Target, a bacterial transcriptional coactivator p15 (PC4) C-terminal domain-containing protein: MPKPMTKQSPPPAPTKAQPIHEIRLGSVKAAIWENRSEHGTRFNVTLVRLYKDEDQWKSSDSFGRDDLLLLAKVADQVHSWICNQFQA

Starting binder, a 122-residue nanobody (VHH): QWQLVESGGGLVQAGGSLRLSCTASGFTIEVHLMGWYRQTAGNEREWVAFILDEDTIDYADSVKGRFTISRDNAKNTVYLQMNSLKPEDTAVYYCATIAVGPPGGERNYLYWGQGTPVTVSS

Predicted starting complex, target first:
Amino acid sequence: MPKPMTKQSPPPAPTKAQPIHEIRLGSVKAAIWENRSEHGTRFNVTLVRLYKDEDQWKSSDSFGRDDLLLLAKVADQVHSWICNQFQA
Amino acid sequence: QWQLVESGGGLVQAGGSLRLSCTASGFTIEVHLMGWYRQTAGNEREWVAFILDEDTIDYADSVKGRFTISRDNAKNTVYLQMNSLKPEDTAVYYCATIAVGPPGGERNYLYWGQGTPVTVSS
């Protein structure tokens, strides 16, 4: 040992692990998820900030002051994208 | 279905150059933080380079000045230009991205390609 987990791990199953759409501005990223129920289609959104920790890049669900305007812009674009899915 | 496919590895003499490619499908690299890692036998994977945007690029100290990461968003492909190669650069090179899960789900796991082996002979 140890062989890295990544060599042994197949990619995640496509039906569970992948968002239907993604939007990024600078270090702020949104992943849009589709959930279907008897009441129709619902969209949920993961919003993260990408940051460097030592020699690795990571994502966080916390945002500093200087990220908030980017977050607002990303959220606006996500909202527009979701609304566009209903206008077909 | 997400897929990362590395290519361009091979055998090269020390001092030589090699260009690796990583083509993504199922997602758009422009909205992803894309990176290269490498692994030698018996060791953990080592970070090599990241690209988020053309002005947001980072390298491990061991490769600065020798390696260049870039991307072509139209081809959905990330590149690693490796110059002035040394025997210690011998490794399997992997393309990766940060996968972001659904709300309440896992964050900060890396999604990997299958790797492309690089051997640098002295």

The site lay mostly on the target's strands. The binder's CDR1 and CDR2 loops met a charged patch formed by target Glu22, Arg24 and Lys29, while CDR3 ran across target Trp33, Thr46 and Val48 to Ser59 and Asp61. Residues from all three loops gathered around target Trp57. Numbering is sequential along each chain and follows no antibody scheme. All structures and binding effects described here were computed, and none was measured.

## Design 1: position 101

The binder received arginine in place of Gly101, a CDR3 residue whose backbone hydrogen-bonded to target Thr46. The predicted binding outlook was neutral, and the starting design remained the baseline.

Arginine kept that bond and formed a salt bridge with target Asp61. However, the pose shifted, binder Arg107 lost its own bridge to Asp61, and binder Asn108 lost contacts. The new charge pair probably just replaced an existing one.

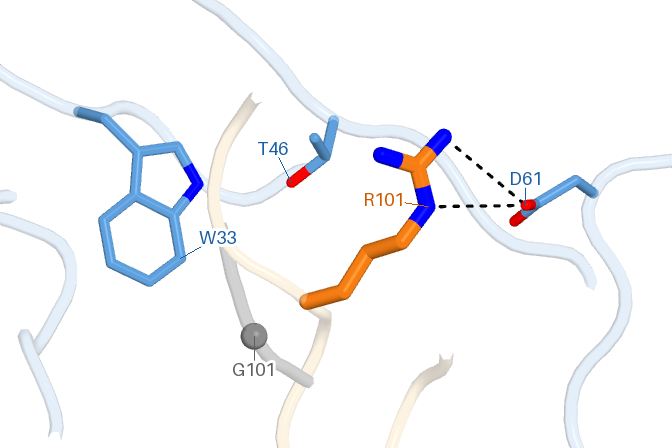
Arginine (orange) in place of Gly101 (gray), with target Trp33, Thr46 and Asp61 in blue. In every panel, a dashed line is a polar contact in that particular model; the text follows the consensus of the predictions, so the two can differ.

## Design 2: position 102

Isoleucine in place of Pro102 changed a CDR3 residue that rested on target Trp33. Predicted binding stayed put, as did the baseline.

Isoleucine also lay against Trp33, although the binder moved and lost hydrogen bonds to target Thr46 and the Ser59 backbone. Either nonpolar side chain seemed able to cover the aromatic ring.

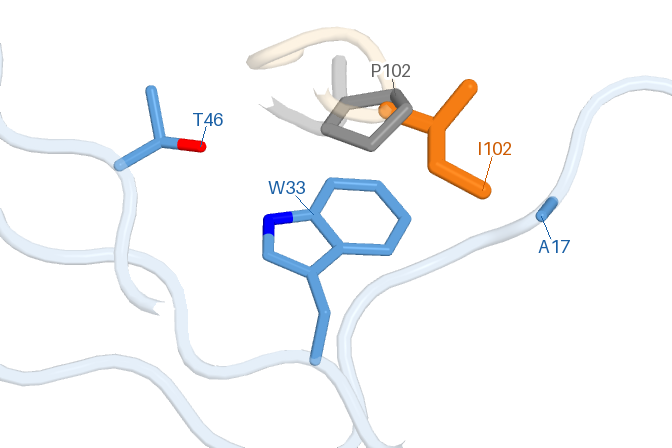
Isoleucine in place of Pro102, with target Ala17, Trp33 and Thr46.

## Design 3: position 108

This design had serine in place of Asn108, which in CDR3 touched target Lys58 and Ser59 and hydrogen-bonded to the latter's backbone and side chain. The variant was predicted to associate more readily than the baseline and was carried forward.

Serine retained only the bond to the Ser59 side chain. Elsewhere, binder Ile98, Pro103 and Arg107 gained contact with target Leu50, Thr46 and Val48, respectively, while binder Val100 left Thr46. A smaller polar residue may have let the loop settle more closely.

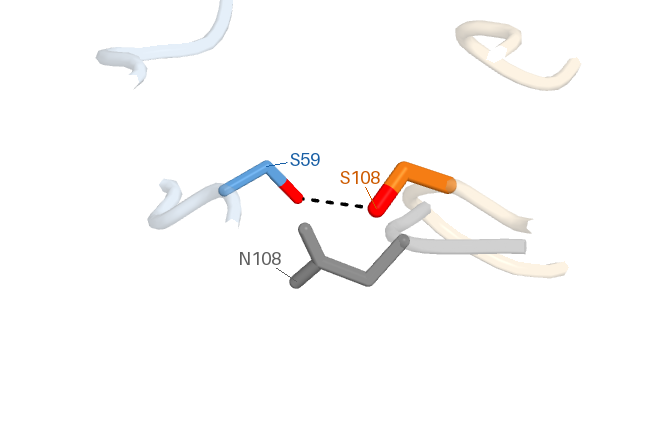
Serine in place of Asn108 beside target Ser59, with the old binder laid onto the new pose.

## Design 4: position 100

Isoleucine in place of Val100 enlarged a CDR3 side chain lying against target Lys29, Ala31 and Val48. With this substitution, the binder was expected to bind about equally well, and valine stayed.

Isoleucine kept those contacts and reached target Thr46, but binder Gly101 lost its backbone hydrogen bond to that residue. The gain and loss may have cancelled.

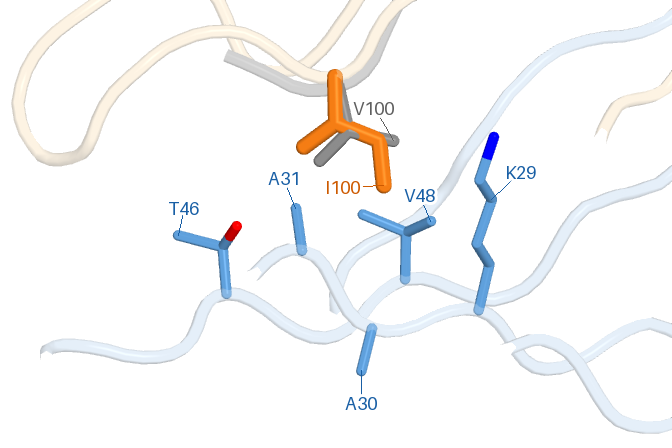
Isoleucine in place of Val100, with target Lys29, Ala31, Thr46 and Val48.

## Design 5: position 101

Aspartate in place of Gly101 put an acid where the CDR3 backbone bonded to target Thr46. Computed binding was far lower than for the baseline, so glycine was kept.

Aspartate formed a salt bridge with target Lys16, but the Thr46 bond disappeared, along with contacts made by binder Val31, Pro103 and Arg107. Since arginine had been tolerated, the trouble was plausibly negative charge near target Asp61, or the cost of stripping water from a short carboxylate.

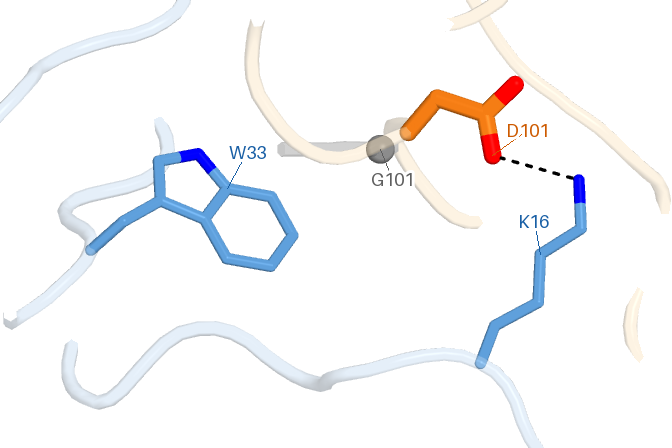
Aspartate in place of Gly101, with target Lys16 and Trp33.

## Design 6: position 100

Threonine in place of Val100 exchanged a methyl for a hydroxyl where the binder touched target Lys29, Ala31 and Val48. In its presence, modelled binding appeared diminished, and the baseline stood.

Threonine stayed on Ala31 and hydrogen-bonded to Lys29 but left Val48. Lys29 also gained a bond to the backbone of binder Ile98, while losing those to binder Val31 and His32. The hydroxyl probably sacrificed nonpolar contact and drew the lysine away from CDR1.

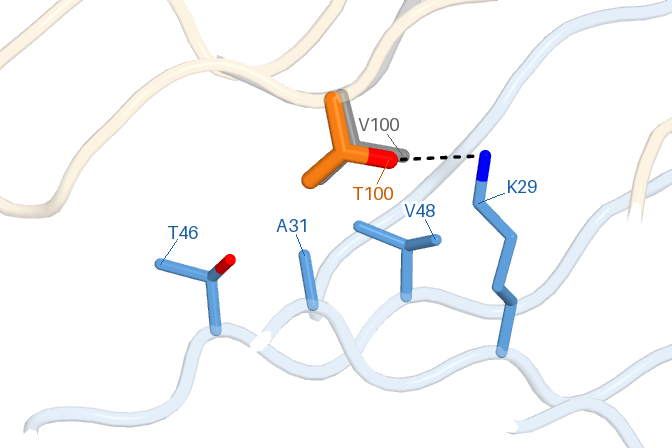
Threonine in place of Val100, with target Lys29, Ala31, Thr46 and Val48.

## Design 7: position 107

The substitution was alanine in place of Arg107 in CDR3. The arginine lay along target Val48, Ser60 and Asp61, hydrogen-bonded to Ser59 and formed a salt bridge with Asp61. The predicted outlook for binding was negative, and arginine was retained.

Alanine made no lasting contact with the target, and binder Val100 replaced Pro103 against target Thr46. A methyl group presumably could supply neither the reach nor the charge that suited this surface.

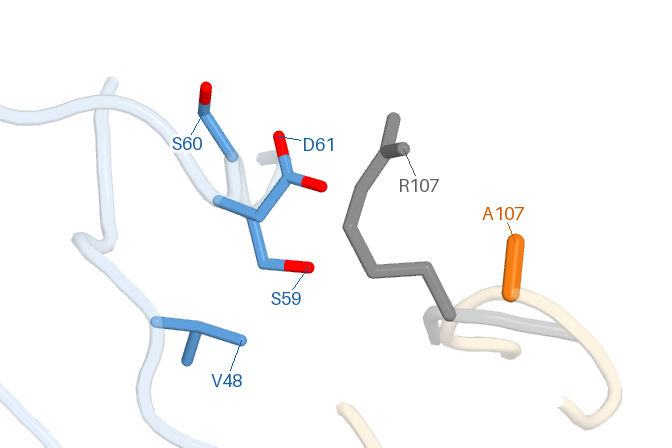
Alanine in place of Arg107, with target Val48, Ser59, Ser60 and Asp61.

## Design 8: position 32

Glutamine in place of His32 altered a CDR1 residue that hydrogen-bonded to target Glu22 and Lys29 and pressed against Glu22. Predicted binding went down, so histidine stayed.

Glutamine bonded to both partners but lost the close fit against Glu22. Among other rearrangements, the backbone of binder Val31 switched its hydrogen bond from target Lys29 to Arg24. The flat, rigid ring apparently contributed something that a flexible amide could not.

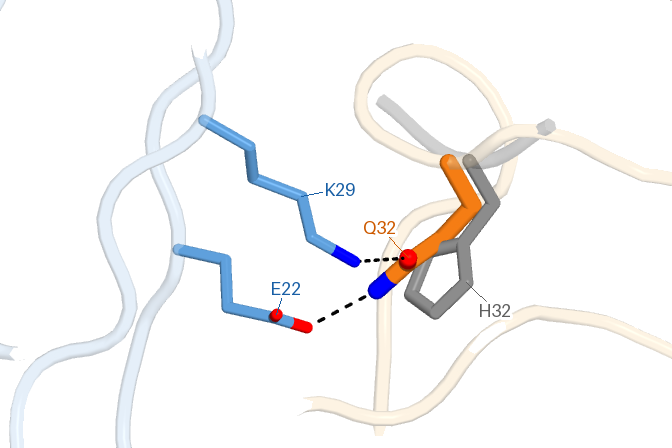
Glutamine in place of His32, with target Glu22 and Lys29.

## Design 9: position 31

This design carried glutamine in place of Val31, whose backbone linked CDR1 to target Lys29 by a hydrogen bond. It was modelled to associate about as readily as the baseline and was not adopted.

Glutamine preserved that link and added a hydrogen bond to the backbone of target Arg24. The extra bond may have done little more than repay the cost of ordering a flexible side chain.

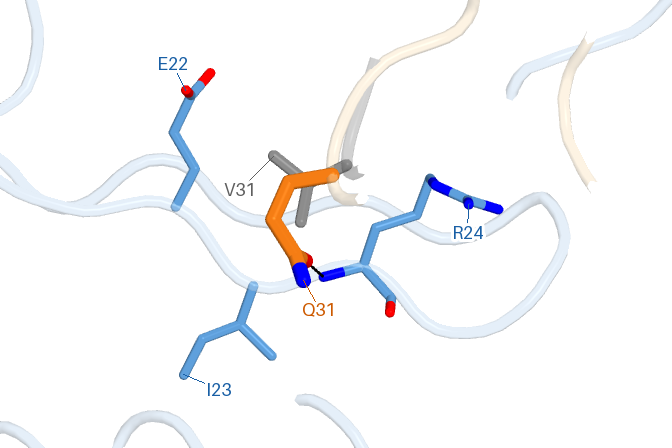
Glutamine in place of Val31, with target Glu22, Ile23 and Arg24.

## Design 10: position 98

Leucine in place of Ile98 moved the branch point of a CDR3 side chain touching target Leu50 and Trp57. With this change, the binder was predicted to bind better, and Leu98 joined Ser108 in the baseline.

Leucine stayed on Trp57 and traded Leu50 for target Lys58, while binder Trp2 lost contact with target Glu22. Its shape may have fitted better beside Trp57, though the contacts alone did not explain the gain.

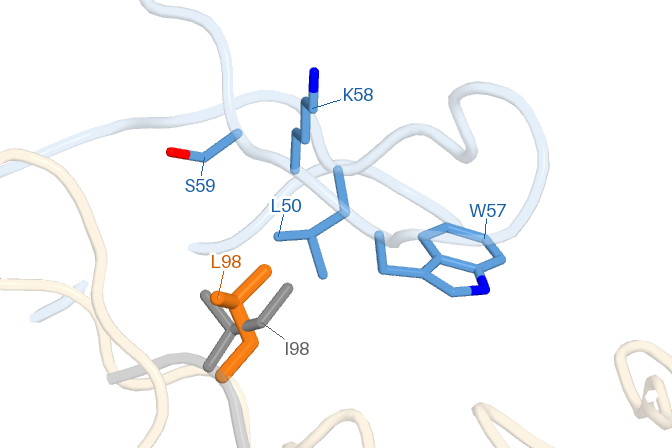
Leucine in place of Ile98, with target Leu50, Trp57, Lys58 and Ser59.

## Design 11: position 100

Isoleucine in place of Val100 was tried on the updated baseline, where valine touched target Lys29, Ala31, Thr46 and Val48. Computed binding was steady, and valine remained.

Isoleucine met the same residues, and binder Gly101 again lost its bond to Thr46. The extra carbon seemed to offer no net benefit in either background.

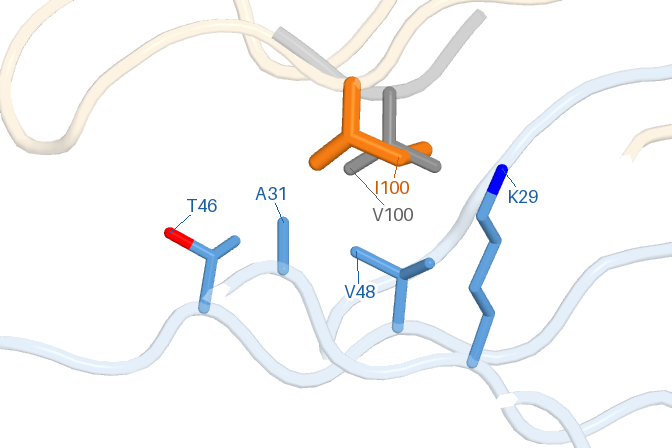
Isoleucine in place of Val100, with target Lys29, Ala31, Thr46 and Val48.

## Design 12: position 32

Leucine in place of His32 put a nonpolar side chain where CDR1 hydrogen-bonded to target Glu22 and Lys29. With leucine present, predicted binding appeared greatly diminished, and the baseline was unchanged.

The variant could not be placed reliably on the target, so its contacts were unknown. A likely cause was that leucine's side chain could bond to neither charged residue.

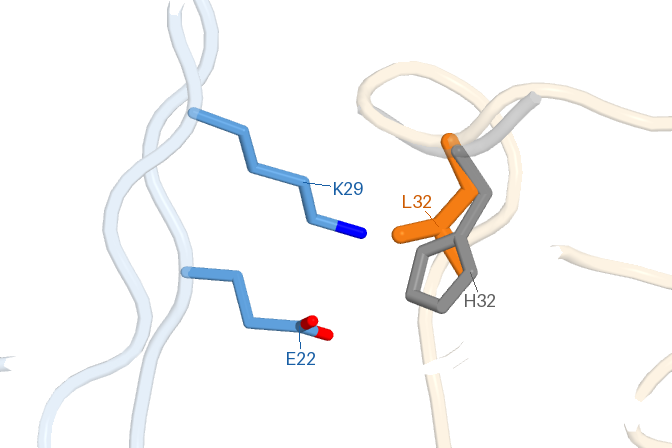
Leucine in place of His32, laid onto the earlier design's pose, with target Glu22 and Lys29.

## Design 13: position 100

Proline in place of Val100 constrained the CDR3 backbone where valine met target Lys29, Ala31, Thr46 and Val48. The computed binding outlook was neutral, and the substitution was not kept.

Proline held on to Ala31 and otherwise lay against target Pro19 and Trp33. Binder Gly101 lost its Thr46 bond, while binder Trp2 and Val31 gained contacts. Alongside isoleucine and threonine, this suggested that nonpolar character mattered more here than exact shape.

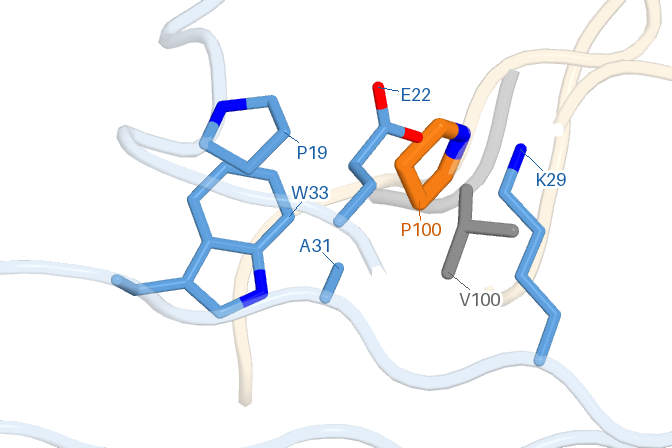
Proline in place of Val100 near target Pro19, Ala31 and Trp33, with the old binder laid onto the new pose.

## Design 14: position 32

Valine in place of His32 set a short, branched side chain where the binder's ring had bonded to target Glu22 and Lys29. Predicted binding went down sharply, and histidine was kept.

Valine only grazed target Glu22, Arg24 and Lys29. The pose shifted, and binder Arg107 came away from target Val48 and Ser60. Both nonpolar replacements had fared worse than glutamine, suggesting that hydrogen bonding was the main requirement and the ring's fit a further benefit.

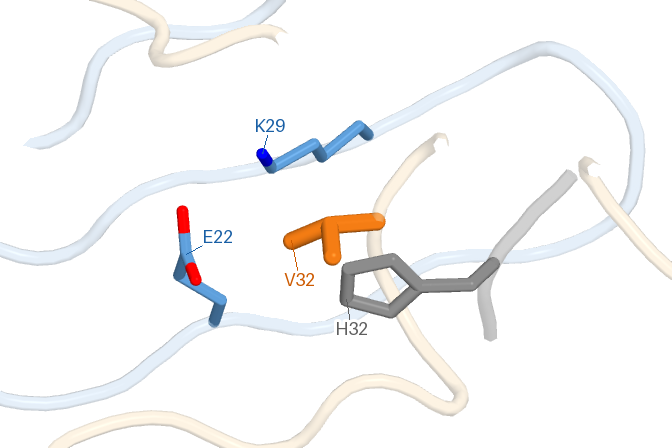
Valine in place of His32, with target Glu22 and Lys29.

## Design 15: position 27

Tyrosine in place of Phe27 added a hydroxyl to a CDR1 ring that only brushed target Glu22. The variant was predicted to associate far less readily than the baseline and was set aside.

Tyrosine had no persistent target contact. Binder Val31 stopped resting against target Arg24 and moved its backbone bond there from target Lys29. The hydroxyl may have disturbed the shape of CDR1, but direct contacts did not account for so large a loss.

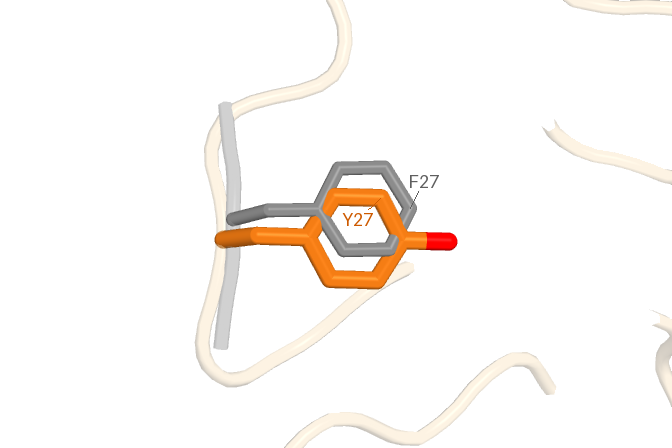
Tyrosine in place of Phe27, with the old binder laid onto the new pose and no target residue near enough to draw.

## Design 16: position 110

Tryptophan in place of Leu110 changed a CDR3 residue that had no stable contact with the target. The resulting binder was expected to bind better and became the baseline.

Tryptophan reached target Trp57, with no other contacts gained or lost. The larger ring system probably spanned a gap that leucine could not, extending the nonpolar cover around Trp57.

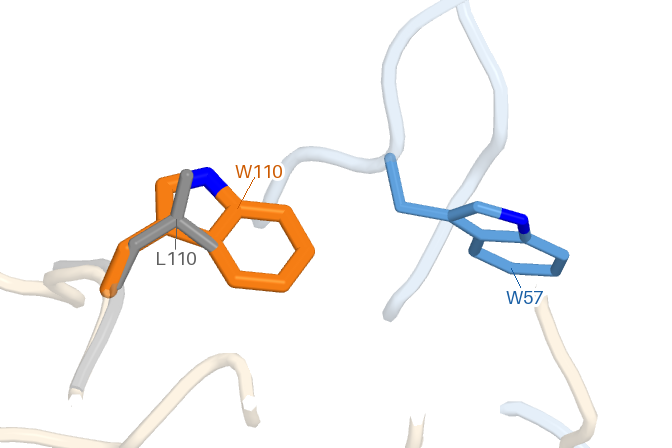
Tryptophan in place of Leu110, with target Trp57.

## Design 17: position 108

Methionine in place of Ser108 lengthened a CDR3 side chain that hydrogen-bonded to target Ser59. Modelled binding was lower, so serine stayed.

Methionine lay against target Lys58 and Ser59 without the hydrogen bond, and the binder shifted. Asparagine had also touched both and ranked below serine, so the position seemed to favor a small polar residue over added surface.

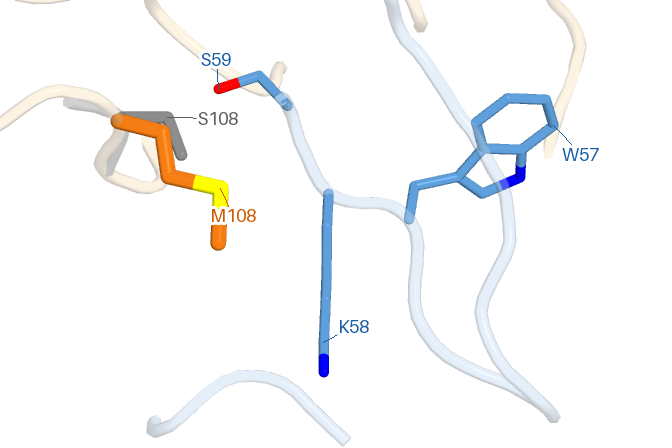
Methionine in place of Ser108 near target Trp57, Lys58 and Ser59, with the old binder laid onto the new pose.

## Design 18: position 53

Tryptophan in place of Asp53 changed a CDR2 residue that formed a salt bridge with target Arg24. In its presence, predicted binding appeared much diminished, and aspartate was retained.

Tryptophan settled on target Gly26 and Ser27, the pose moved, and binder Arg107 lost its bond to the target Ser59 backbone. The acid may have mattered partly because binder Arg71 lay near Arg24, where it could offset their repulsion. The added bulk could also have contributed to the loss.

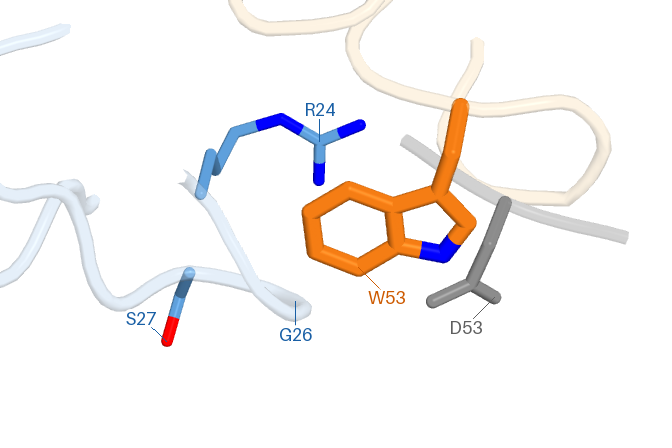
Tryptophan in place of Asp53, with target Arg24, Gly26 and Ser27.

## The best design

The highest-ranked design combined leucine in place of Ile98, serine in place of Asn108 and tryptophan in place of Leu110, all in CDR3. Its predicted binding was far better than that of the start, and its interface was modelled with confidence.

Its sequence: QWQLVESGGGLVQAGGSLRLSCTASGFTIEVHLMGWYRQTAGNEREWVAFILDEDTIDYADSVKGRFTISRDNAKNTVYLQMNSLKPEDTAVYYCATLAVGPPGGERSYWYWGQGTPVTVSS

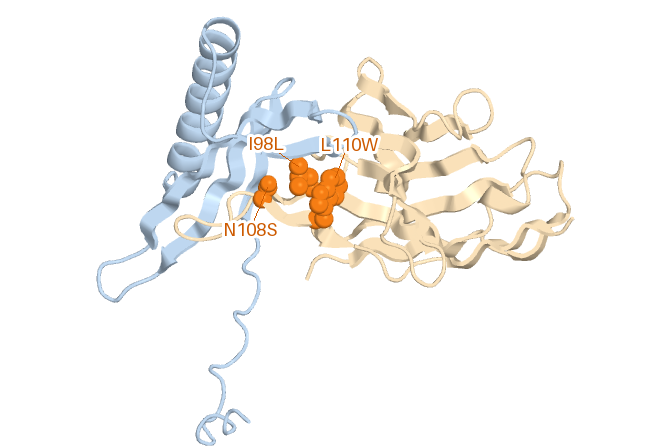
The whole final complex, with the target pale blue, the binder pale orange and the side chains that differ from the start as orange spheres.

## What this target wants

The predictions favored specific partners for the target's charged residues: binder His32 for Glu22 and Lys29, binder Asp53 for Arg24, and binder Arg107 for Asp61. Around target Trp57, they favored nonpolar cover, with leucine at binder position 98 and tryptophan at 110 joining the untested Leu33, Phe50 and Leu52. Elsewhere in CDR3, they preferred a small hydrogen-bonding residue at 108, facing target Ser59, and a nonpolar one at 100, where valine, isoleucine and proline ranked alike.

On the binder, the predictions argued against replacing His32, especially with a nonpolar residue, and against alanine at 107, tryptophan at 53, an acid at 101, a hydroxyl at 100 or bulk at 108. They also favored keeping Phe27 over tyrosine, despite its slight contact with the target. A new hydrogen bond or salt bridge at 31, 100 or 101 never improved predicted binding, whereas the favored substitutions adjusted the fit of CDR3 along target Trp57 to Ser59 and left the established charge pairs intact.